# Designing a minibinder for a ribosomal protein acetyltransferase

The target is ribosomal-protein-S18p-alanine acetyltransferase from Hyphomicrobiales: MIFDRLWRPPSDAHVIPLRPDHARAMAALHAEAFARPWSAADLEAMTIDPMIVGDGLFLGRDRQPSGFALSRAVLDEAEILTVVIARRHHGKGFGKTLLAAHLGRVMARGVTDIFLEVEEGNRPAIALYEAFDFLHTGRRESYYVKTDGRRVAAQLMRRSSS

The starting binder has 71 residues: MSERMRELVAVGLERVAELLRKQPNVRKFVVLILPDRDDDSVTVYVTLFFEGDDDDPQVVEFGEITEEDLQ

Computed backbone of the complex, before any changes:
Amino acid sequence: MIFDRLWRPPSDAHVIPLRPDHARAMAALHAEAFARPWSAADLEAMTIDPMIVGDGLFLGRDRQPSGFALSRAVLDEAEILTVVIARRHHGKGFGKTLLAAHLGRVMARGVTDIFLEVEEGNRPAIALYEAFDFLHTGRRESYYVKTDGRRVAAQLMRRSSS
Amino acid sequence: MSERMRELVAVGLERVAELLRKQPNVRKFVVLILPDRDDDSVTVYVTLFFEGDDDDPQVVEFGEITEEDLQ
């Protein structure tokens, strides 16, 4: 390994493109994080959609992801649709590992502008995006539904390479 | 950007150059440079794509680059 002096790897984490057979694990992860989870069928369709960039975080020799990210890329713009890490793996830097690799693949398509909407009050997600130079650009009232039924605002964030 | 921060970024970029010289099969790469003014540090991520655009990319992190690295 020629990187061993300069490399600070996450321990056993790998980021690889999502496949349709990951959809059930993705649905379980999404349901853990969101009150209105996406179905396995919808997630499966996203994994084969040519405008969707999908990346999974895999630990050790696991064949199913412990986190994932999906973005829709069209021309020079992309929207991050979701970033999810299994709750038991929060606080270990895996969000940064996943997002660094995912943004690398999105930008490799020629994307220069990336935007997203994130629940206001989701401090870990907002801090993650801020660490990757996403800036706050706006706010939408009563946008997300919490697991207890309350509606909360969305923060709009954007990163531009130019 | 302060002079110190520019120097830290330059260290990060030199490490990227060093990495690339050792990777003869890289076809494409993306560099993310993330200064942190609160910590006076820079983190750099490099995503390397090897022969075949659908190959599994590798991400290399150079961080935290700090004033100690300017010596």
């Amino acid at each position: 390994m020629i990187f061993d002096r300069l490399w600070r790897p996450p321990s056993d984490a790998h980021v690889i493109p999502l496949r349709p057979d990951h959809a059930r694990a993705m649905a379980a992860l999404h349901a853990e994080a969101f009150a209105r989870p996406w179905s396995a069928a919808d997630l499966e369709a996203m994994t084969i959609d040519p405008m969707i960039v999908g990346d999974g975080l895999f630990l050790g020799r696991d064949r199913q992801p412990s986190g994932f990210a999906l973005s829709r890329a069209v021309l020079d713009e992309a929207e991050i649709l979701t970033v999810v890490i299994a709750r038991r793996h929060h606080g270990k830097g895996f969000g940064k590992t996943l997002l660094a690799a995912h943004l690398g693949r999105v930008m490799a398509r020629g994307v220069t502008d990336i935007f997203l909407e994130v629940e206001e009050g989701n401090r870990p997600a907002i801090a993650l995006y801020e660490a990757f130079d996403f800036l706050h650009t706006g706010r939408r009232e009563s946008y997300y539904v919490k697991t207890d039924g309350r509606r909360v605002a969305a923060q709009l964030m954007r990163r531009s390479s130019s | 950007m302060s002079e110190r921060m520019r120097e830290l970024v330059a260290v990060g970029l030199e490490r990227v150059a060093e990495l690339l010289r050792k990777q003869p099969n890289v076809r494409k790469f993306v560099v993310l440079i993330l200064p942190d003014r609160d910590d006076d540090s820079v983190t750099v991520y490099v995503t390397l794509f090897f022969e075949g655009d659908d190959d599994d990319p590798q991400v290399v992190e150079f961080g935290e680059i700090t004033e100690e690295d300017l010596q």

The binder lays its strands across a helical face of the target. Binder Val30, Leu32, Leu34 and Tyr45 cover a largely nonpolar patch that includes target Ala100, Gly104, Met107 and Phe132. Nearby, binder Lys28 hydrogen-bonds to the backbone of target Ala108, and binder Phe49 and Pro57 rest against target Arg105. The binder's first helix reaches the target's N-terminal segment.

All structures and binding effects described here are computed predictions, not laboratory measurements. Each step makes replacements in the current lead, the best binder so far.

## Step 1

What happens on changing leucine 34 to tyrosine and glutamate 61 to leucine?

Result: Predicted binding is weaker, and the starting design stays. There, Leu34 contacts target Ala131 and Phe132, while Glu61 grazes target Leu6 and Trp7. Tyrosine may fit the leucine's site poorly, but the variant cannot be placed reliably enough to tell.

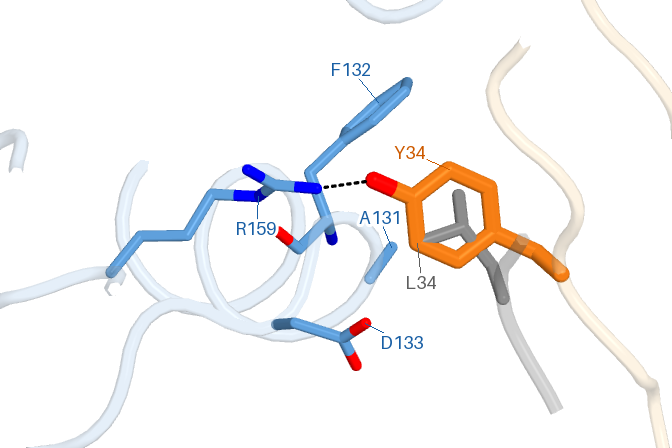
Leucine 34 (gray) to tyrosine (orange), with target Ala131, Phe132, Asp133 and Arg159 (blue). The close-ups each come from a single predicted structure, whose polar contacts are dashed; the discussion ignores those that don't recur across predictions.

## Step 2

How about phenylalanine 49 to glutamate, glutamate 61 to alanine and glutamate 64 to aspartate?

Result: These replacements are expected to hurt and are dropped. Binder Phe49 lies against target Arg105 and Ala108. Glutamate could in principle pair with arginine, but it gives up the ring's broad packing surface. The new contacts are uncertain.

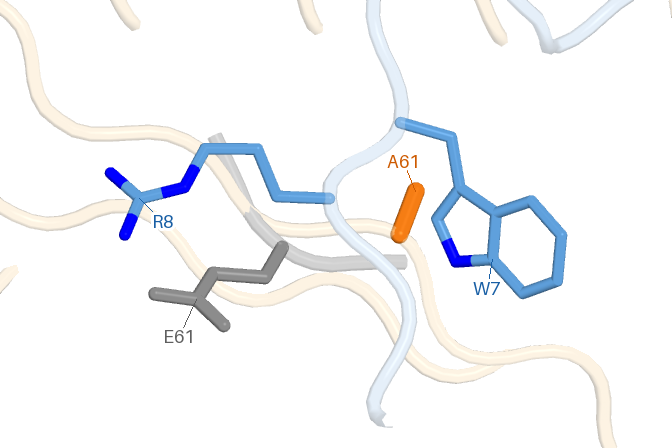
Glutamate 61 to alanine, overlaid on the earlier pose near target Trp7 and Arg8.

## Step 3

What follows from glutamine 23 to tyrosine, lysine 28 to arginine and valine 30 to histidine?

Result: Predicted binding is much weaker, so the current lead stands. The original residues meet target Phe3, Ala108 and the Gly104/Met107 surface, respectively. A larger, polar histidine may suit that nonpolar surface badly, though no dependable arrangement emerges to show it.

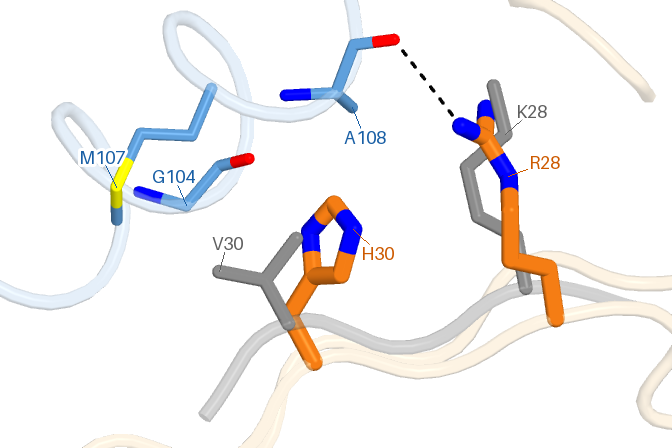
Valine 30 to histidine and lysine 28 to arginine, with target Gly104, Met107 and Ala108.

## Step 4

What do leucine 32 to phenylalanine, aspartate 53 to glycine and valine 59 to phenylalanine do?

Result: The variant is predicted to bind far more tightly and becomes the current lead. Phe32 keeps leucine's contacts with target Met107 and Phe132 and adds Ala100 and Leu103, suggesting that the ring fills this nonpolar patch better. Binder position 59 still meets target Ala101, and position 53 still has no steady partner.

The binder also shifts. Its Glu61 gains a hydrogen bond to target Thr97, its Phe62 settles against target Trp7, and its Tyr45 trades target Phe132 for Lys96. No single replacement can claim the gain.

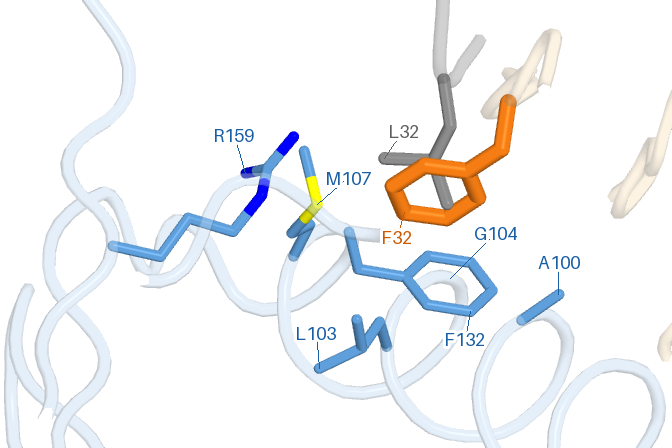
Leucine 32 to phenylalanine, among target Ala100, Leu103, Met107 and Phe132.

## Step 5

What if glutamate 61 goes to valine and phenylalanine 62 to tyrosine?

Result: The predicted effect is negative, and neither is kept. Val61 meets target Trp7 but gives up the hydrogen bond to target Thr97. Position 62 leaves target Leu6 and Trp7 for Arg8 through Pro10, forming a backbone hydrogen bond. The binder's shift also separates its Phe59 from target Ala101, and these losses may outweigh the gains.

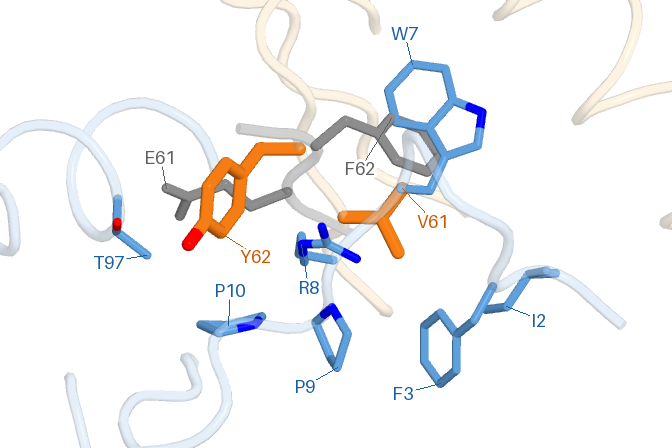
Phenylalanine 62 to tyrosine and glutamate 61 to valine, near target Trp7 through Pro10 and Thr97.

## Step 6

How do lysine 22 to tryptophan and aspartate 69 to glutamate fare?

Result: Predicted binding is essentially unchanged, and the current lead stays. Position 22 exchanges packing against target Phe3 for a faint touch on Met1. Position 69 brushes target Arg5 before and after, and now Leu6 too. Both positions appear peripheral.

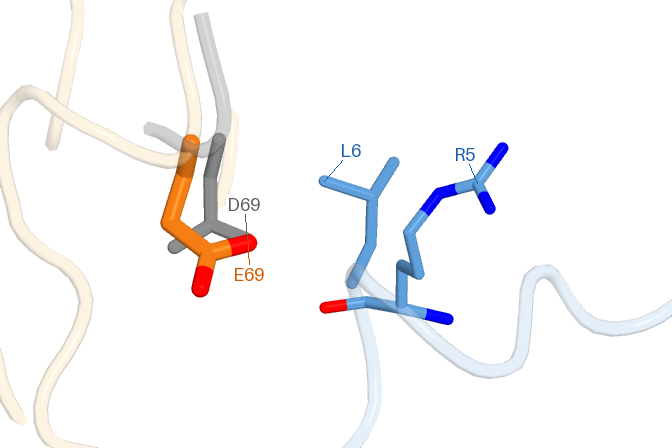
Aspartate 69 to glutamate, beside target Arg5 and Leu6.

## Step 7

What comes of leucine 19 to valine, glutamine 23 to leucine and leucine 34 to phenylalanine?

Result: The set is predicted to destabilize the complex greatly and is discarded. Positions 19 and 23 go from skimming target Met1 to resting on Phe3. Position 34 keeps target Phe132 and swaps Lys96 for Ala131. These contacts do not explain the large loss.

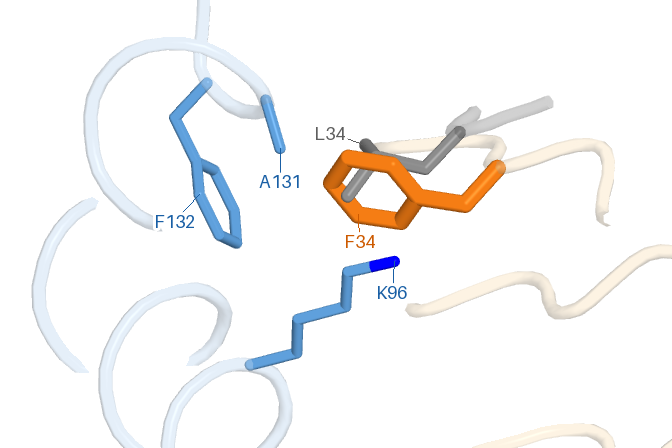
Leucine 34 to phenylalanine, with target Lys96, Ala131 and Phe132.

## Step 8

What about valine 30 to methionine with phenylalanine 62 to aspartate?

Result: The pair is expected to hurt badly and is dropped. Met30 retains valine's contacts with target Gly104 and Met107. Asp62 leaves target Leu6 and Trp7 to hydrogen-bond with Thr97. As the binder moves, its Glu61 loses that partner and its Phe59 loses target Ala101. The new bond probably cannot repay the lost packing.

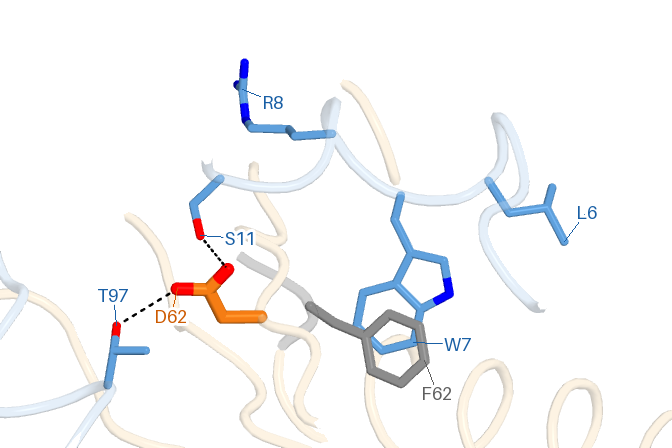
Phenylalanine 62 to aspartate, with target Leu6, Trp7 and Thr97.

## Step 9

Where do leucine 34 to glutamate, threonine 47 to leucine and phenylalanine 62 to tyrosine take the design?

Result: It is predicted to bind far more weakly, and the current lead holds. The variant's placement is unresolved. Glutamate may put a charge where Leu34 meets target Phe132, and leucine may crowd target Ala100, Ala101 and Gly104, which binder Thr47 only skims.

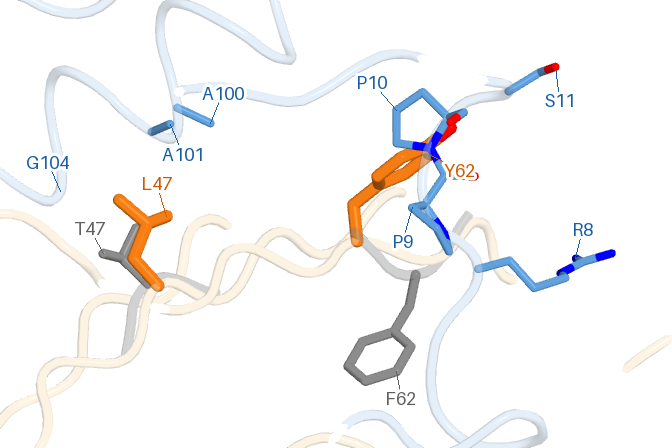
Phenylalanine 62 to tyrosine and threonine 47 to leucine, overlaid on the earlier pose with target Arg8 through Ser11, Ala100, Ala101 and Gly104.

## Step 10

What is the effect of glutamate 18 to alanine, lysine 22 to arginine and phenylalanine 62 to leucine?

Result: Predicted binding is weaker, so none carries forward. Positions 18 and 62 both lose target Leu6, and position 22 loses target Phe3. New contacts from binder Leu19 and Val60 with the same segment apparently fall short of compensating.

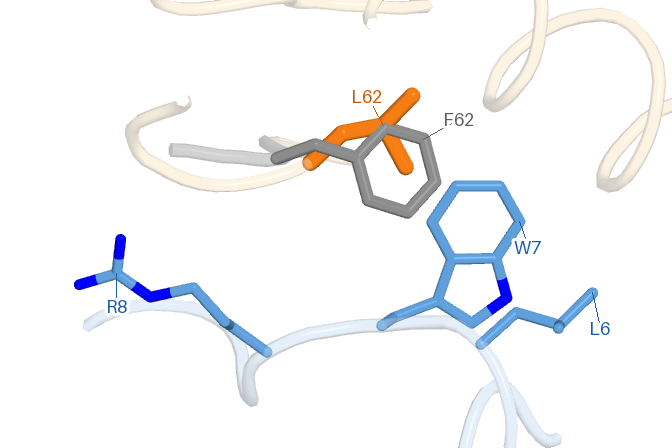
Phenylalanine 62 to leucine, beside target Leu6, Trp7 and Arg8.

## Step 11

What happens with phenylalanine 32 to tyrosine and aspartate 69 to glycine?

Result: The predicted effect is strongly negative, and the current lead remains. Tyr32 keeps target Phe132 and hydrogen-bonds to Arg159, but loses target Ala100, Leu103 and Met107. The binder shifts, breaking its Lys28 bond to target Ala108. Position 69 makes only glancing contact either way, so a plausible cause is the hydroxyl drawing the ring off its nonpolar patch.

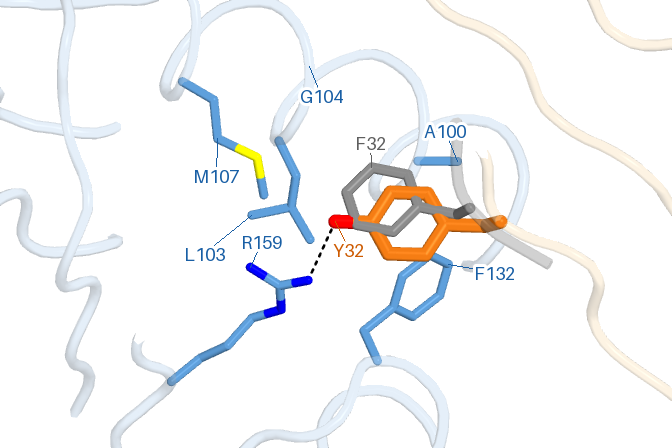
Phenylalanine 32 to tyrosine, with target Ala100, Leu103, Met107, Phe132 and Arg159.

## Step 12

How does glutamate 61 to valine work alongside phenylalanine 62 to tryptophan?

Result: The pair is predicted to destabilize the complex and is set aside. Val61 exchanges the bond to target Thr97 for packing against Phe3 and Trp7, while position 62 moves from target Leu6 and Trp7 to Pro9 and Thr97. As in step 5, a shift takes binder Phe59 off target Ala101, which may contribute.

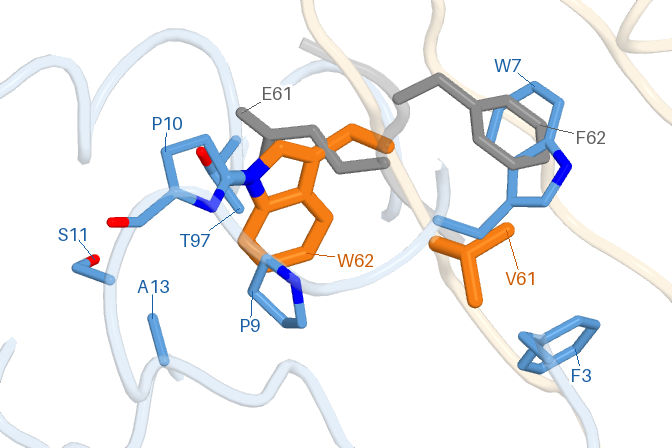
Phenylalanine 62 to tryptophan and glutamate 61 to valine, near target Phe3, Trp7, Pro9 and Thr97.

## Step 13

What about proline 57 to histidine and glutamate 61 to asparagine?

Result: Predicted binding is stronger, making this the current lead. His57 keeps proline's contact with target Arg105 and also reaches Pro17, which may help by widening the interface. Binder Asn61 only brushes target Pro9 and Thr97, so the former hydrogen bond seems dispensable in this combination.

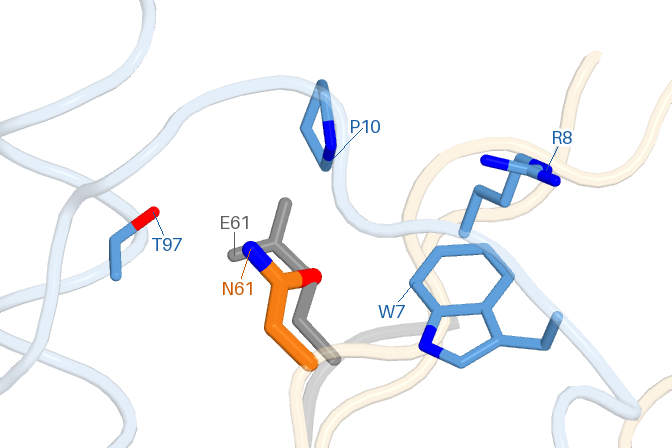
Glutamate 61 to asparagine, with target Trp7, Arg8, Pro10 and Thr97.

## Step 14

What do aspartate 38 to glutamate, valine 42 to alanine and threonine 43 to serine bring?

Result: Together they are expected to help, and all three join the current lead. None of the old residues contacts the target steadily, and afterward only Ser43 grazes target Lys96. The contacts leave the gain unexplained.

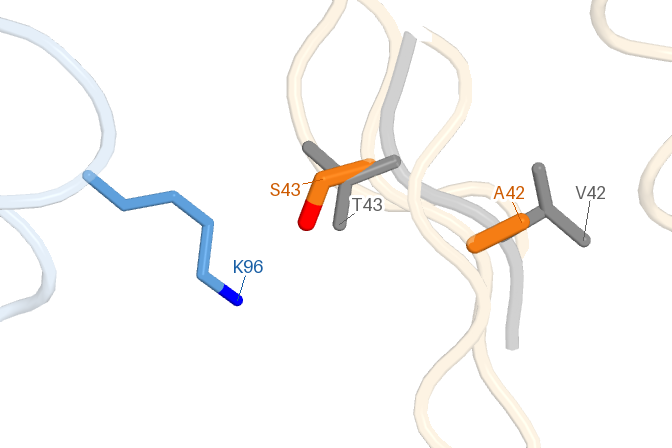
Threonine 43 to serine and valine 42 to alanine, with target Lys96.

## Step 15

What follows from serine 43 to aspartate, tyrosine 45 to asparagine and histidine 57 to lysine?

Result: The variant is predicted to bind much more weakly and is dropped. In the current lead, Tyr45 spans target Lys96, Thr97 and Ala100, a reach asparagine probably lacks. Binder Lys57 could also repel target Arg105. Without a trustworthy placement, both ideas are tentative.

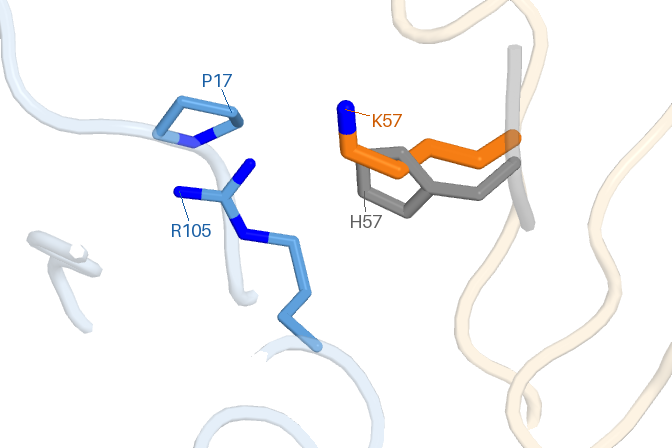
Histidine 57 to lysine, beside target Pro17 and Arg105.

## Step 16

How do arginine 15 to phenylalanine, leucine 34 to isoleucine and phenylalanine 59 to leucine fare?

Result: Predicted binding is far weaker, leaving the current lead in place. By now Phe59 covers target Val15, Thr97, Ala100 and Ala101, whereas leucine reaches only the last. That loss may outweigh several gains: binder Phe15 packs against target Arg5, binder Ile34 adds target Ala131, and binder Asp55 forms a salt bridge with target Arg105.

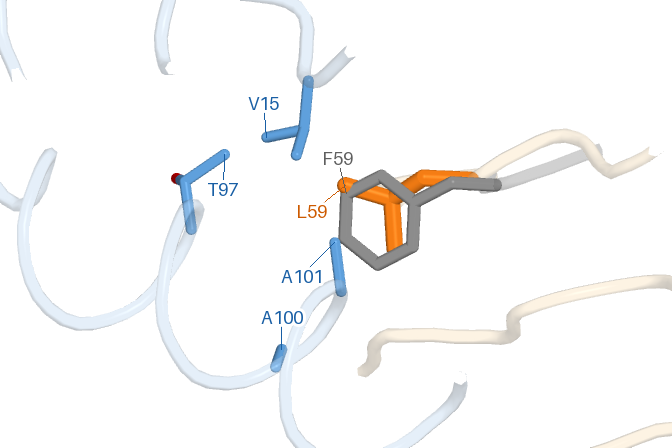
Phenylalanine 59 to leucine, among target Val15, Thr97, Ala100 and Ala101.

## Step 17

What comes of phenylalanine 32 to tyrosine, tyrosine 45 to phenylalanine and histidine 57 to glutamate?

Result: The set is expected to hurt severely and is not kept. It alters residues lying against target Met107, Thr97 and Pro17, respectively, and the new geometry is uncertain. A hydroxyl at binder position 32 is again a suspect, though its effect is not isolated.

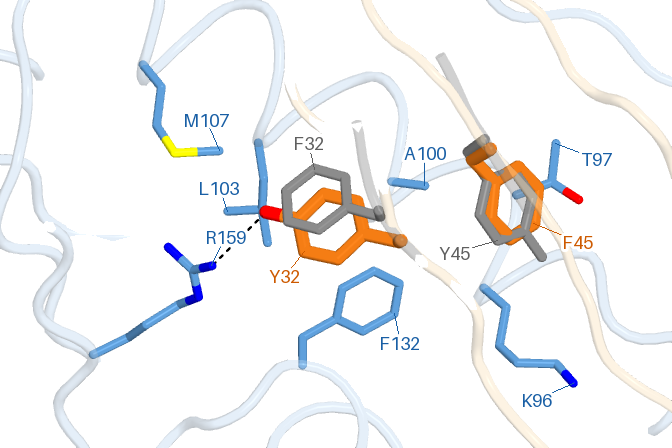
Phenylalanine 32 to tyrosine and tyrosine 45 to phenylalanine, with target Lys96, Thr97, Ala100, Met107 and Phe132.

## What the target wants from a binder

The best design comes from step 14 and also carries the replacements of steps 4 and 13: MSERMRELVAVGLERVAELLRKQPNVRKFVVFILPDREDDSASVYVTLFFEGGDDDHQFVNFGEITEEDLQ

It is predicted to bind far more tightly than the start, with a confidently modelled interface.

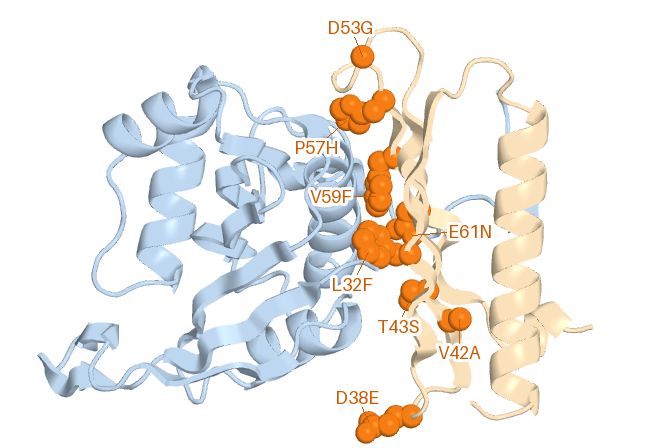
The final complex, with the target pale blue, the binder pale orange and the replaced side chains as orange spheres.

The predictions favor strands that present rings to the target's helical face. Binder Phe32 covers target Ala100, Leu103, Met107 and Phe132, while binder Phe59 covers target Val15, Thr97, Ala100 and Ala101. Binder Tyr45 lies along target Lys96, Thr97 and Ala100, and binder Phe49 and His57 both meet target Arg105.

Around these rings, they favor a compact Val30 against target Gly104 and Met107, an aliphatic Leu34 against target Phe132, and Lys28 donating a hydrogen bond to the backbone of target Ala108.

They disfavor designs with a hydroxyl on ring 32, no ring at 45, 49 or 59, a charged residue at 57, a nonpolar one at 61, or any of the tested replacements at 30, 34 and 62. Because replacements always come in groups, each preference is an inference. Extra contacts with the target's N-terminal segment often accompany weaker predicted binding, so the predictions favor preserving the packing on the helical face first.